Designing a nanobody against ribosomal protein uL22

Our starting design is a nanobody of 118 residues, modelled with its CDR2 and CDR3 loops against a patch of helices and loops on bacterial uL22, a protein of the large ribosomal subunit. Every structure and outcome here comes from computer models of the two proteins together, not from experiment.

The target: MEAKAVARYIRMAPRKSRVIVDLIRGKYVDEAMETLRFTGRRAAGPVQKVLASAIANAKVKFDAKVDILYIKEAFVDKGPTLRRFMPRAMGRATRINKMTSHITVVVAERQ

The starting design: EVQLVESGGGLVQPGGSLRLSCAASDYTSSISTTGWYRQAPGKGREFVAAILRAGLTLYADSVKGRFTISRDNSKNTVYLQMNSLRAEDTAVYYCAASLRRDRDKDYWGQGTQVTVSS

Co-folded model of the target and the binder:
């Protein structure tokens, strides 16, 4: 039995998000949360939220024992690139591209 | 062995607040999760909220935004702040704790009654 959560349209480049999900794949969820808490990287916040949602879904779906939940799958898909303007001096603006990510986390009880 | 003692239950009007406490007799170094379950008469036990050793909090959808779980490590006590109480929140509330990596053993308190009635 497993549970999944997906966060879409996270304002973070996929490469930055993948660094974080790679650190936690395969870990028990409590160890993963500790890893995310201490990593200091900006992408850890969104990944923590997705992981928390996956754990909550596991509780609802099959009353999971959180102490034996582990991250079975974790991956990042590229989302749309958002085009933004950055204000500059003298009324000018520069077009900048902001990548987004879709983050998926799947948790299961370890057998 | 861990012994859990709940307190703070009682009778309250709809819209009111209560704060439940769960005091542990043992140190929390091996406890991975402490949480609250509730059971209304004739119904099964239902997950309410939990707090993990790393500080992550989890809530059932029915209580999100109204209930807040917290922990005071200096007192080995976990709290459930219950706001905006409704009649459907009426139940016996149980504190439960799980040890790290222990598949088989959960520790349970005796329960505390919460009644929401006008």

I number each chain sequentially, without an antibody numbering scheme. In the binder's CDR2, Leu52, Leu56 and Leu58 rest against the target's Val66, Ala52 and Ile55, respectively, while Arg53 forms a salt bridge with target Glu34. In CDR3, Arg100 pairs with target Asp30, Arg101 with Asp30 and Glu31, and Asp106 with Lys65, and Arg103 reaches the target's C-terminus. The framework's Tyr37 and Phe47 meet target Lys59. Every mutation is made in the binder, on the best design so far, which I call the working design.

Variant 1. Should arginine 100 be changed to histidine, recognition of the target is predicted to stay about the same. The arginine's salt bridge to target Asp30 gives way to glancing contact with Asp30 and Asp67, and binder Leu56 leaves target Ala52. That bridge seems dispensable at this stage, but with nothing gained we keep arginine.

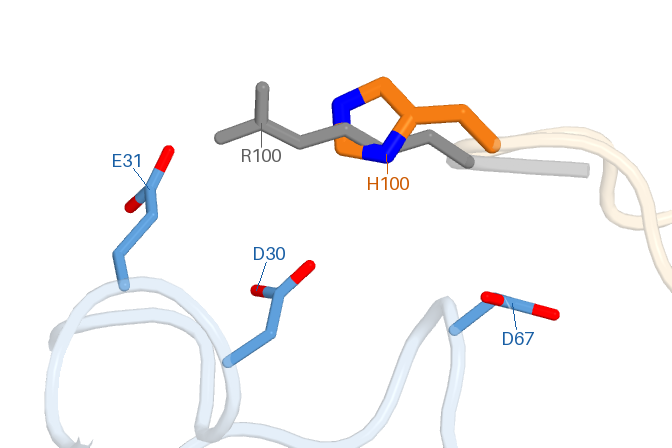
Arginine 100 to histidine, with the old side chain in gray, the new one in orange, and target Asp30, Glu31 and Asp67 in blue. These views use one predicted model apiece and draw its polar contacts as dashes; the description keeps to bonds found in a majority of the models.

Variant 2. For binding to the target, serine 98 to proline is predicted to be detrimental. This CDR3 serine only grazes target Asp67, yet the proline variant cannot be placed reliably. Proline restricts the backbone and cannot donate a hydrogen bond, either of which might matter here. Serine stays.

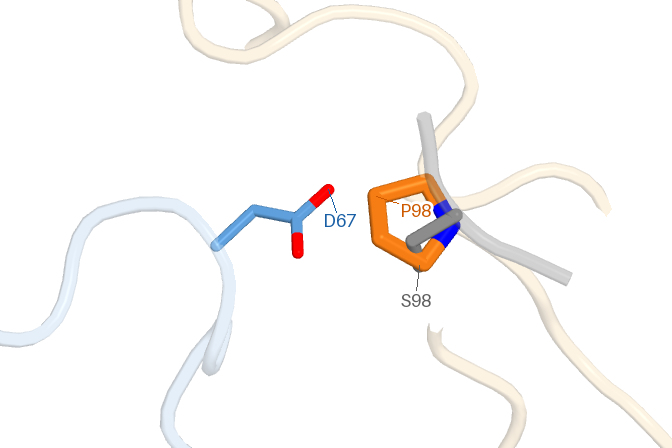
Serine 98 to proline, beside target Asp67.

Variant 3. I'd call leucine 52 to valine a predicted winner for binding the target. Both hydrophobic side chains lie against target Val66, so the contacts don't explain the gain. Val52 enters the working design.

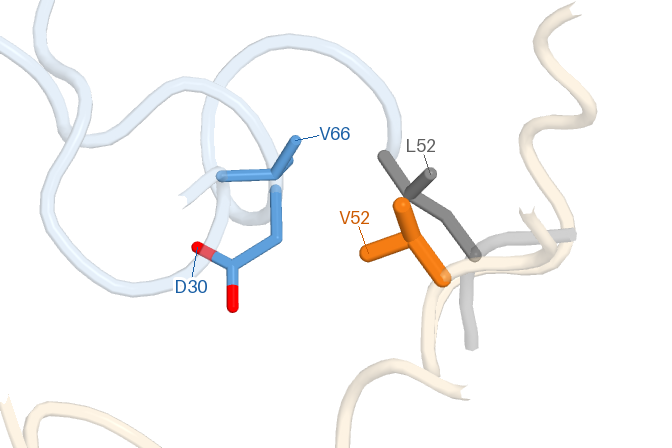
Leucine 52 to valine, with target Asp30 and Val66.

Variant 4. Should we combine valine 52 to histidine with arginine 101 to leucine, predicted recognition deteriorates sharply. No dependable arrangement of the complex emerges. Histidine puts a polar ring where valine meets target Val66, and leucine cannot reproduce the arginine's salt bridges to target Asp30 and Glu31 or its hydrogen bond to the Asp67 backbone. Either could be responsible, and we keep neither.

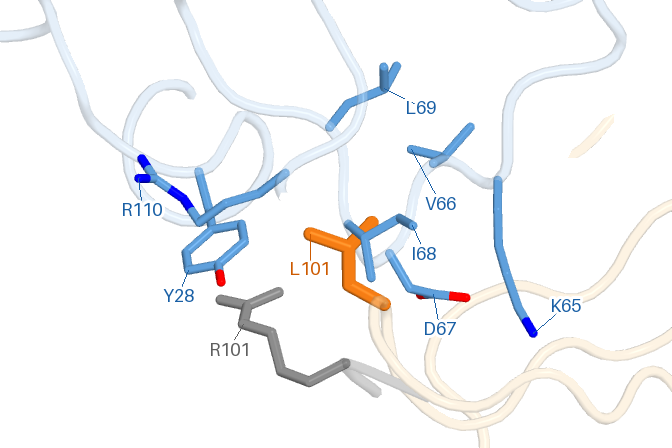
Arginine 101 to leucine, overlaid on the earlier design's pose, near target Tyr28, Lys65, Val66, Asp67 and Ile68.

Variant 5. For binding to the target, arginine 53 to tyrosine is detrimental in the prediction. In the working design this arginine bridges to target Asp30 and Glu34; with tyrosine, the binder's position becomes uncertain. I infer that this acidic stretch of helix favors a positive charge, and Arg53 remains.

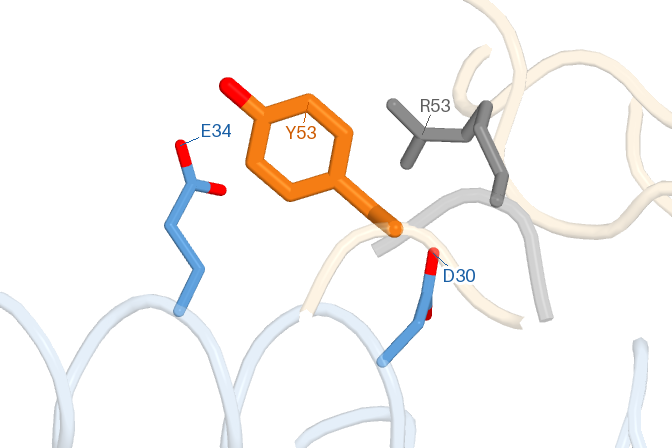
Arginine 53 to tyrosine, with target Asp30 and Glu34.

Variant 6. I'd call leucine 58 to glutamate, together with arginine 103 to tyrosine, a heavy loser for predicted binding. The model finds no convincing fit. Glutamate brings a charge to where leucine covers the target's hydrophobic Ile55, and tyrosine replaces an arginine that hydrogen-bonds to the backbone of target Arg110 and Gln111. We can't divide the blame, and both mutations are dropped.

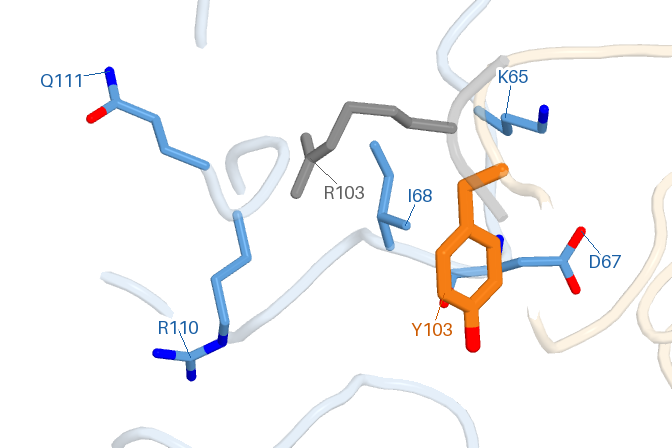
Arginine 103 to tyrosine, overlaid on the earlier design's pose, near target Lys65, Asp67, Ile68, Arg110 and Gln111.

Variant 7. Should leucine 56 become phenylalanine, recognition is expected to improve. The leucine lies against target Met33, Ala52 and Ile55. The ring keeps Met33 and Ile55 and trades Ala52 for Val29 and Asp30. A broader hydrophobic side chain probably covers this largely nonpolar surface better, and we carry Phe56 forward.

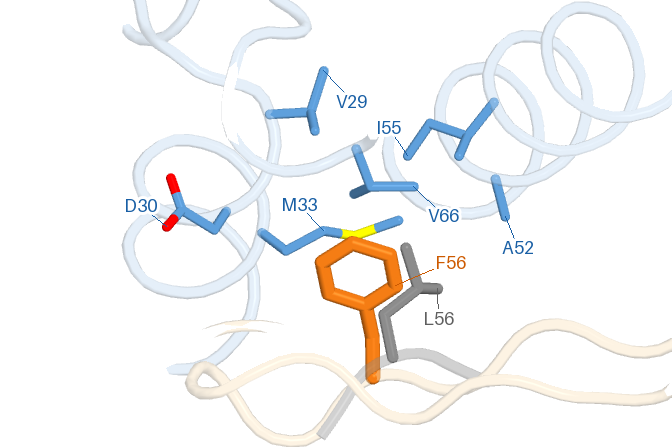
Leucine 56 to phenylalanine, among target Val29, Asp30, Met33, Ala52, Ile55 and Val66.

Variant 8. For modelled binding, aspartate 104 to glycine is beneficial. The aspartate merely brushes target Lys65, whereas the glycine backbone hydrogen-bonds to target Asp67, and the binder settles into a different position. Its Arg53 gains a salt bridge to Glu34, its Ala54 meets Met33, and its Phe56 reaches Ala52. Meanwhile, binder Ser32 and Thr33 lose hydrogen bonds to Asp67, and Tyr37 loses its bond to Lys59. Removing a negative charge near Asp67 may be what helps, though much changes at once. We adopt Gly104.

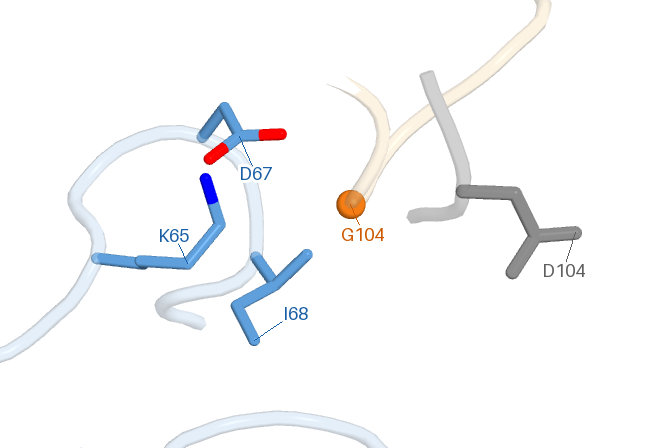
Aspartate 104 to glycine, with the old binder overlaid on the new pose, beside target Lys65, Asp67 and Ile68.

Variant 9. I'd call the pairing of valine 52 to phenylalanine and aspartate 106 to arginine a winner in the model. Valine by now hardly reaches target Asp30 and Val66, while the ring nestles among Val29, Asp30, Met33, Ile55 and Val66. At binder position 106, arginine gives up the salt bridge to target Lys65 but removes a like charge near Asp67. Binder Leu58 loses contact with target Ala56. Fuller packing and less repulsion are both plausible reasons, neither tested alone, and both mutations stay.

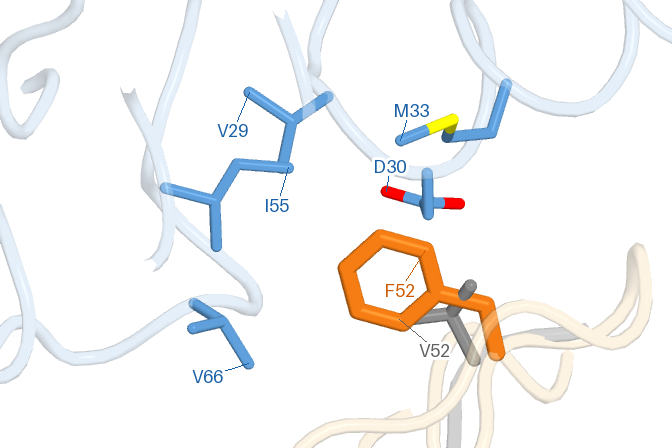
Valine 52 to phenylalanine, among target Val29, Asp30, Met33, Ile55 and Val66.

Variant 10. Should aspartate 102 become asparagine, predicted recognition continues essentially unaltered. Neither residue makes lasting contact with the target, which may be why the charge matters little. Elsewhere, binder Ser98 gains a hydrogen bond to target Asp67 and binder Ala54 slips off Met33. We retain aspartate.

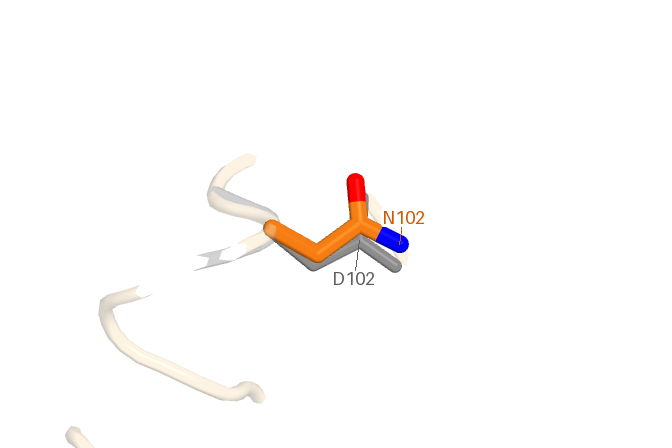
Aspartate 102 to asparagine, with no target residue near enough to show.

Variant 11. For binding to the target, the combination of serine 29 to aspartate, threonine 33 to valine, leucine 99 to isoleucine and glycine 104 to serine is computed to be beneficial. Binder positions 29 and 99 make no consistent contact before or after. In CDR1, Val33 skims target Asp30, Val66 and Asp67, where threonine skims only Val66. Ser104 loses the glycine's hydrogen bond to Asp67, while binder Ser98 gains one. These small changes don't clearly account for the improvement, and all four mutations go forward together.

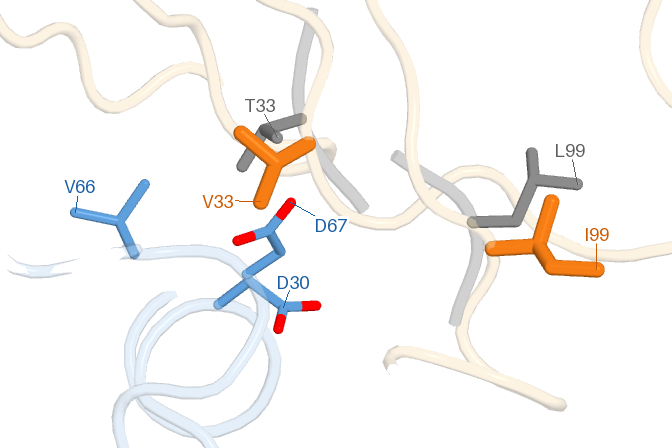
Threonine 33 to valine and leucine 99 to isoleucine, with target Asp30, Val66 and Asp67.

Variant 12. I'd call serine 32 to glutamate a big predicted loser. The serine sits at the edge of target Asp30, and with glutamate the model no longer settles on a binding position. A longer, negative side chain could both crowd and repel that aspartate. We keep serine.

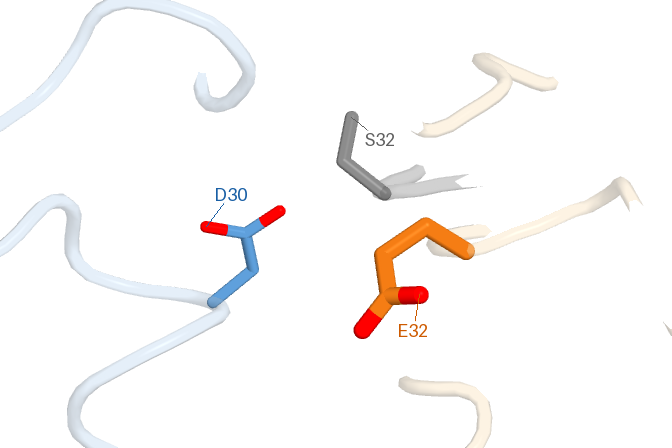
Serine 32 to glutamate, beside target Asp30.

Variant 13. Should serine 98 be changed to lysine, recognition is predicted to deteriorate greatly. The serine now sits against target Asp67 and hydrogen-bonds to it. Lysine might seem a natural partner for an aspartate, but it yields no trustworthy complex. I suspect the site suits a small hydrogen-bond donor, and serine stays.

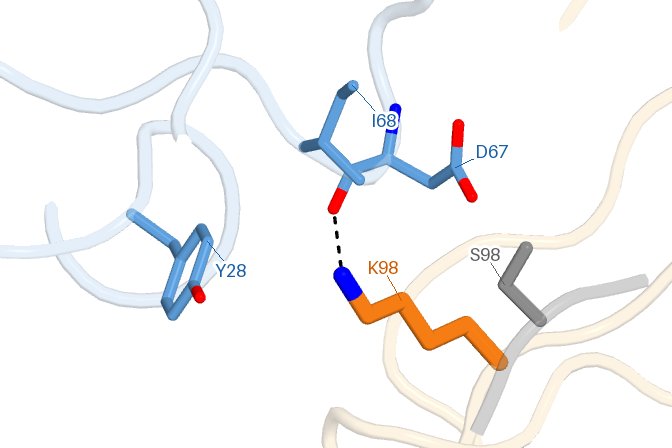
Serine 98 to lysine, with target Tyr28, Asp67 and Ile68.

Variant 14. For predicted binding, making glycine 55 to proline, serine 98 to aspartate, arginine 100 to serine and arginine 103 to lysine all at once is strongly detrimental. In the working design, Arg100 bridges to target Asp30 and Glu34, and Arg103 has moved over to Asp30 and Glu31. Those bridges vanish: Ser100 just grazes Asp67, and Lys103 rests against Ile68. Binder Asp98 touches Lys65 and Asp67 without the serine's hydrogen bond, and Pro55 makes a new contact with target Arg37.

The binder also repositions, picking up contacts through its Ser32, Tyr37 and Leu58, but its Arg53 loses Glu34, its Phe56 loses Ile55, and its Arg106 loses a salt bridge it has by now formed with Asp67. The loss of charge pairing is a likely cause, though no single mutation is isolated. We discard the set.

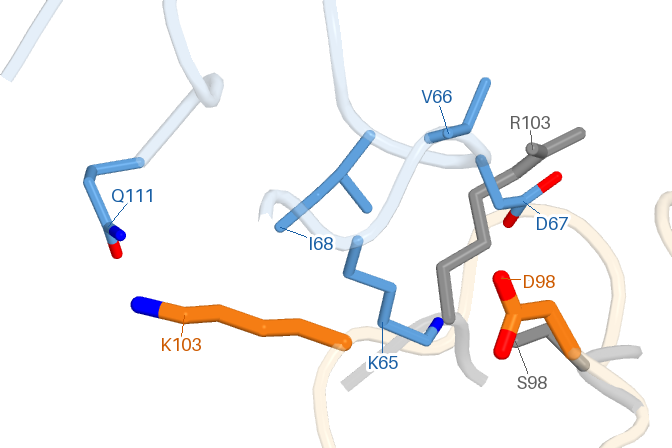
Arginine 103 to lysine and serine 98 to aspartate, with the old binder overlaid on the new pose, near target Lys65, Val66, Asp67, Ile68 and Gln111.

Variant 15. I'd call the set of phenylalanine 52 to valine, alanine 54 to proline, glycine 55 to valine and arginine 103 to asparagine a severe loser in the prediction. The binder cannot be positioned with any assurance. The set removes the ring from the target's hydrophobic patch and the charge that pairs with target Asp30 and Glu31. It may also distort CDR2, where the Ala54 backbone hydrogen-bonds to target Arg37. Any of these could contribute, and none of the mutations is kept.

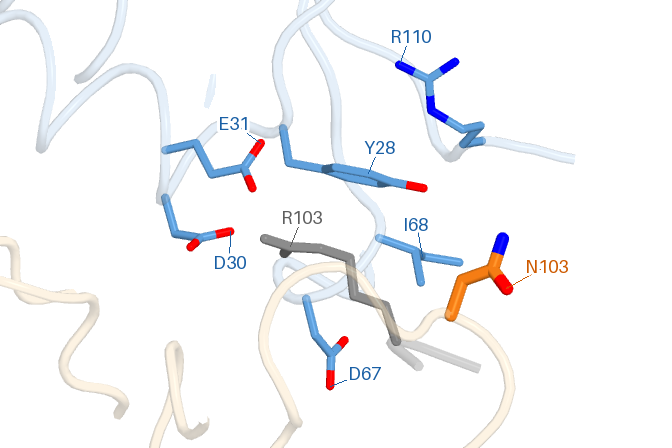
Arginine 103 to asparagine, overlaid on the earlier design's pose, near target Tyr28, Asp30, Glu31 and Asp67.

Variant 16. Should we combine phenylalanine 52 to tyrosine, glycine 55 to proline, leucine 58 to phenylalanine and serine 98 to tyrosine, expected recognition falls steeply. Again the model offers no reliable complex. Binder positions 52 and 58 already sit against target Ile55 and Val66, and position 98 against Asp67, so added bulk may crowd them, while proline may strain CDR2. The effects can't be separated, and the working design stands.

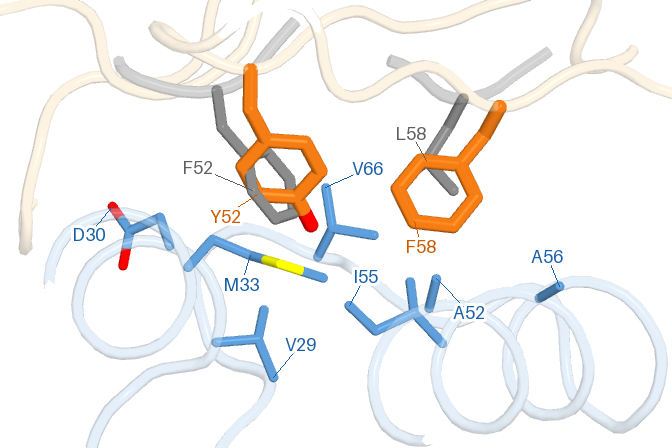
Phenylalanine 52 to tyrosine and leucine 58 to phenylalanine, among target Val29, Met33, Ile55 and Val66.

Variant 17. For binding to the target, serine 32 to asparagine plus serine 98 to histidine is predicted to be highly detrimental. Asn32 turns a faint contact with target Asp30 into a hydrogen bond. His98 still touches Asp67 but lacks the serine's hydrogen bond, and binder Arg100 loses contact with target Glu31. Position 98 is a reasonable suspect given its history, but position 32 may share the blame. Both serines stay.

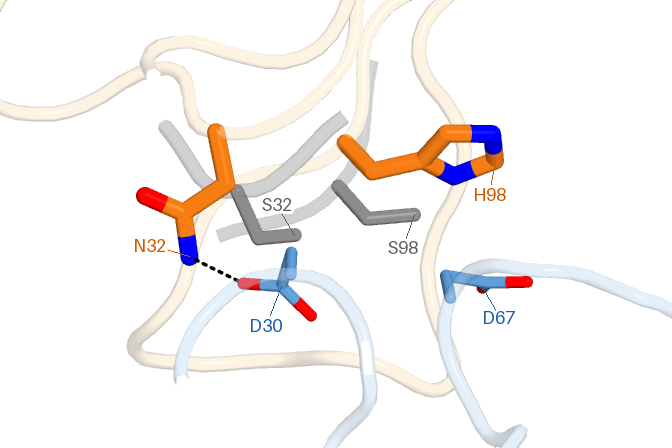
Serine 98 to histidine and serine 32 to asparagine, with target Asp30 and Asp67.

The best design overall is variant 11, with a confidently modelled interface and far better predicted binding than the start. It carries the new residues Asp29, Val33, Phe52, Phe56, Ile99, Ser104 and Arg106.

Its sequence: EVQLVESGGGLVQPGGSLRLSCAASDYTDSISVTGWYRQAPGKGREFVAAIFRAGFTLYADSVKGRFTISRDNSKNTVYLQMNSLRAEDTAVYYCAASIRRDRSKRYWGQGTQVTVSS

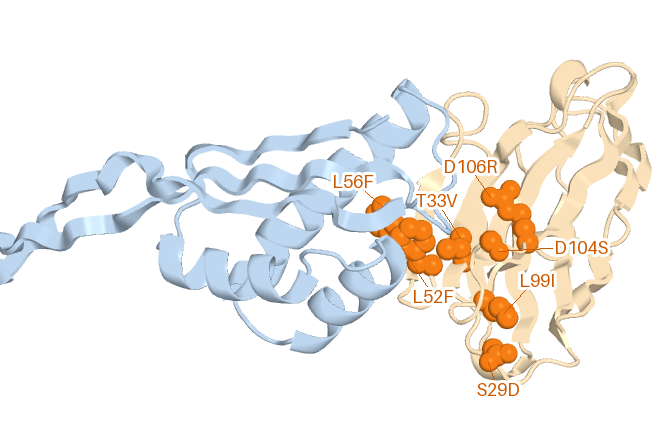
The final complex, with the target in pale blue, the binder in pale orange, and side chains that differ from the start as orange spheres.

So what does this target want? The predictions favor hydrophobic cover from CDR2 over target Val29, Met33, Ala52, Ile55 and Val66, supplied by phenylalanines at binder positions 52 and 56 and leucine at 58. Alongside, binder Ala54 meets target Met33, Glu34 and Arg37, and the framework's Phe47 rests against target Lys59.

They also favor positive charge facing the target's acidic residues: binder Arg53 with Glu34, Arg100 with Asp30 and Glu34, Arg103 with Asp30 and Glu31, and Arg106 with Asp67. Of these, Arg53 has the clearest support from a single mutation. Binder position 98 does best as a small serine that hydrogen-bonds to target Asp67, since every variant replacing it fares worse.

The predictions argue against glutamate at binder position 32, aspartate at 104, and proline or larger side chains at 98. Polar residues at 52 or 58 and prolines in CDR2 also look risky, although we see those only in combination with other mutations.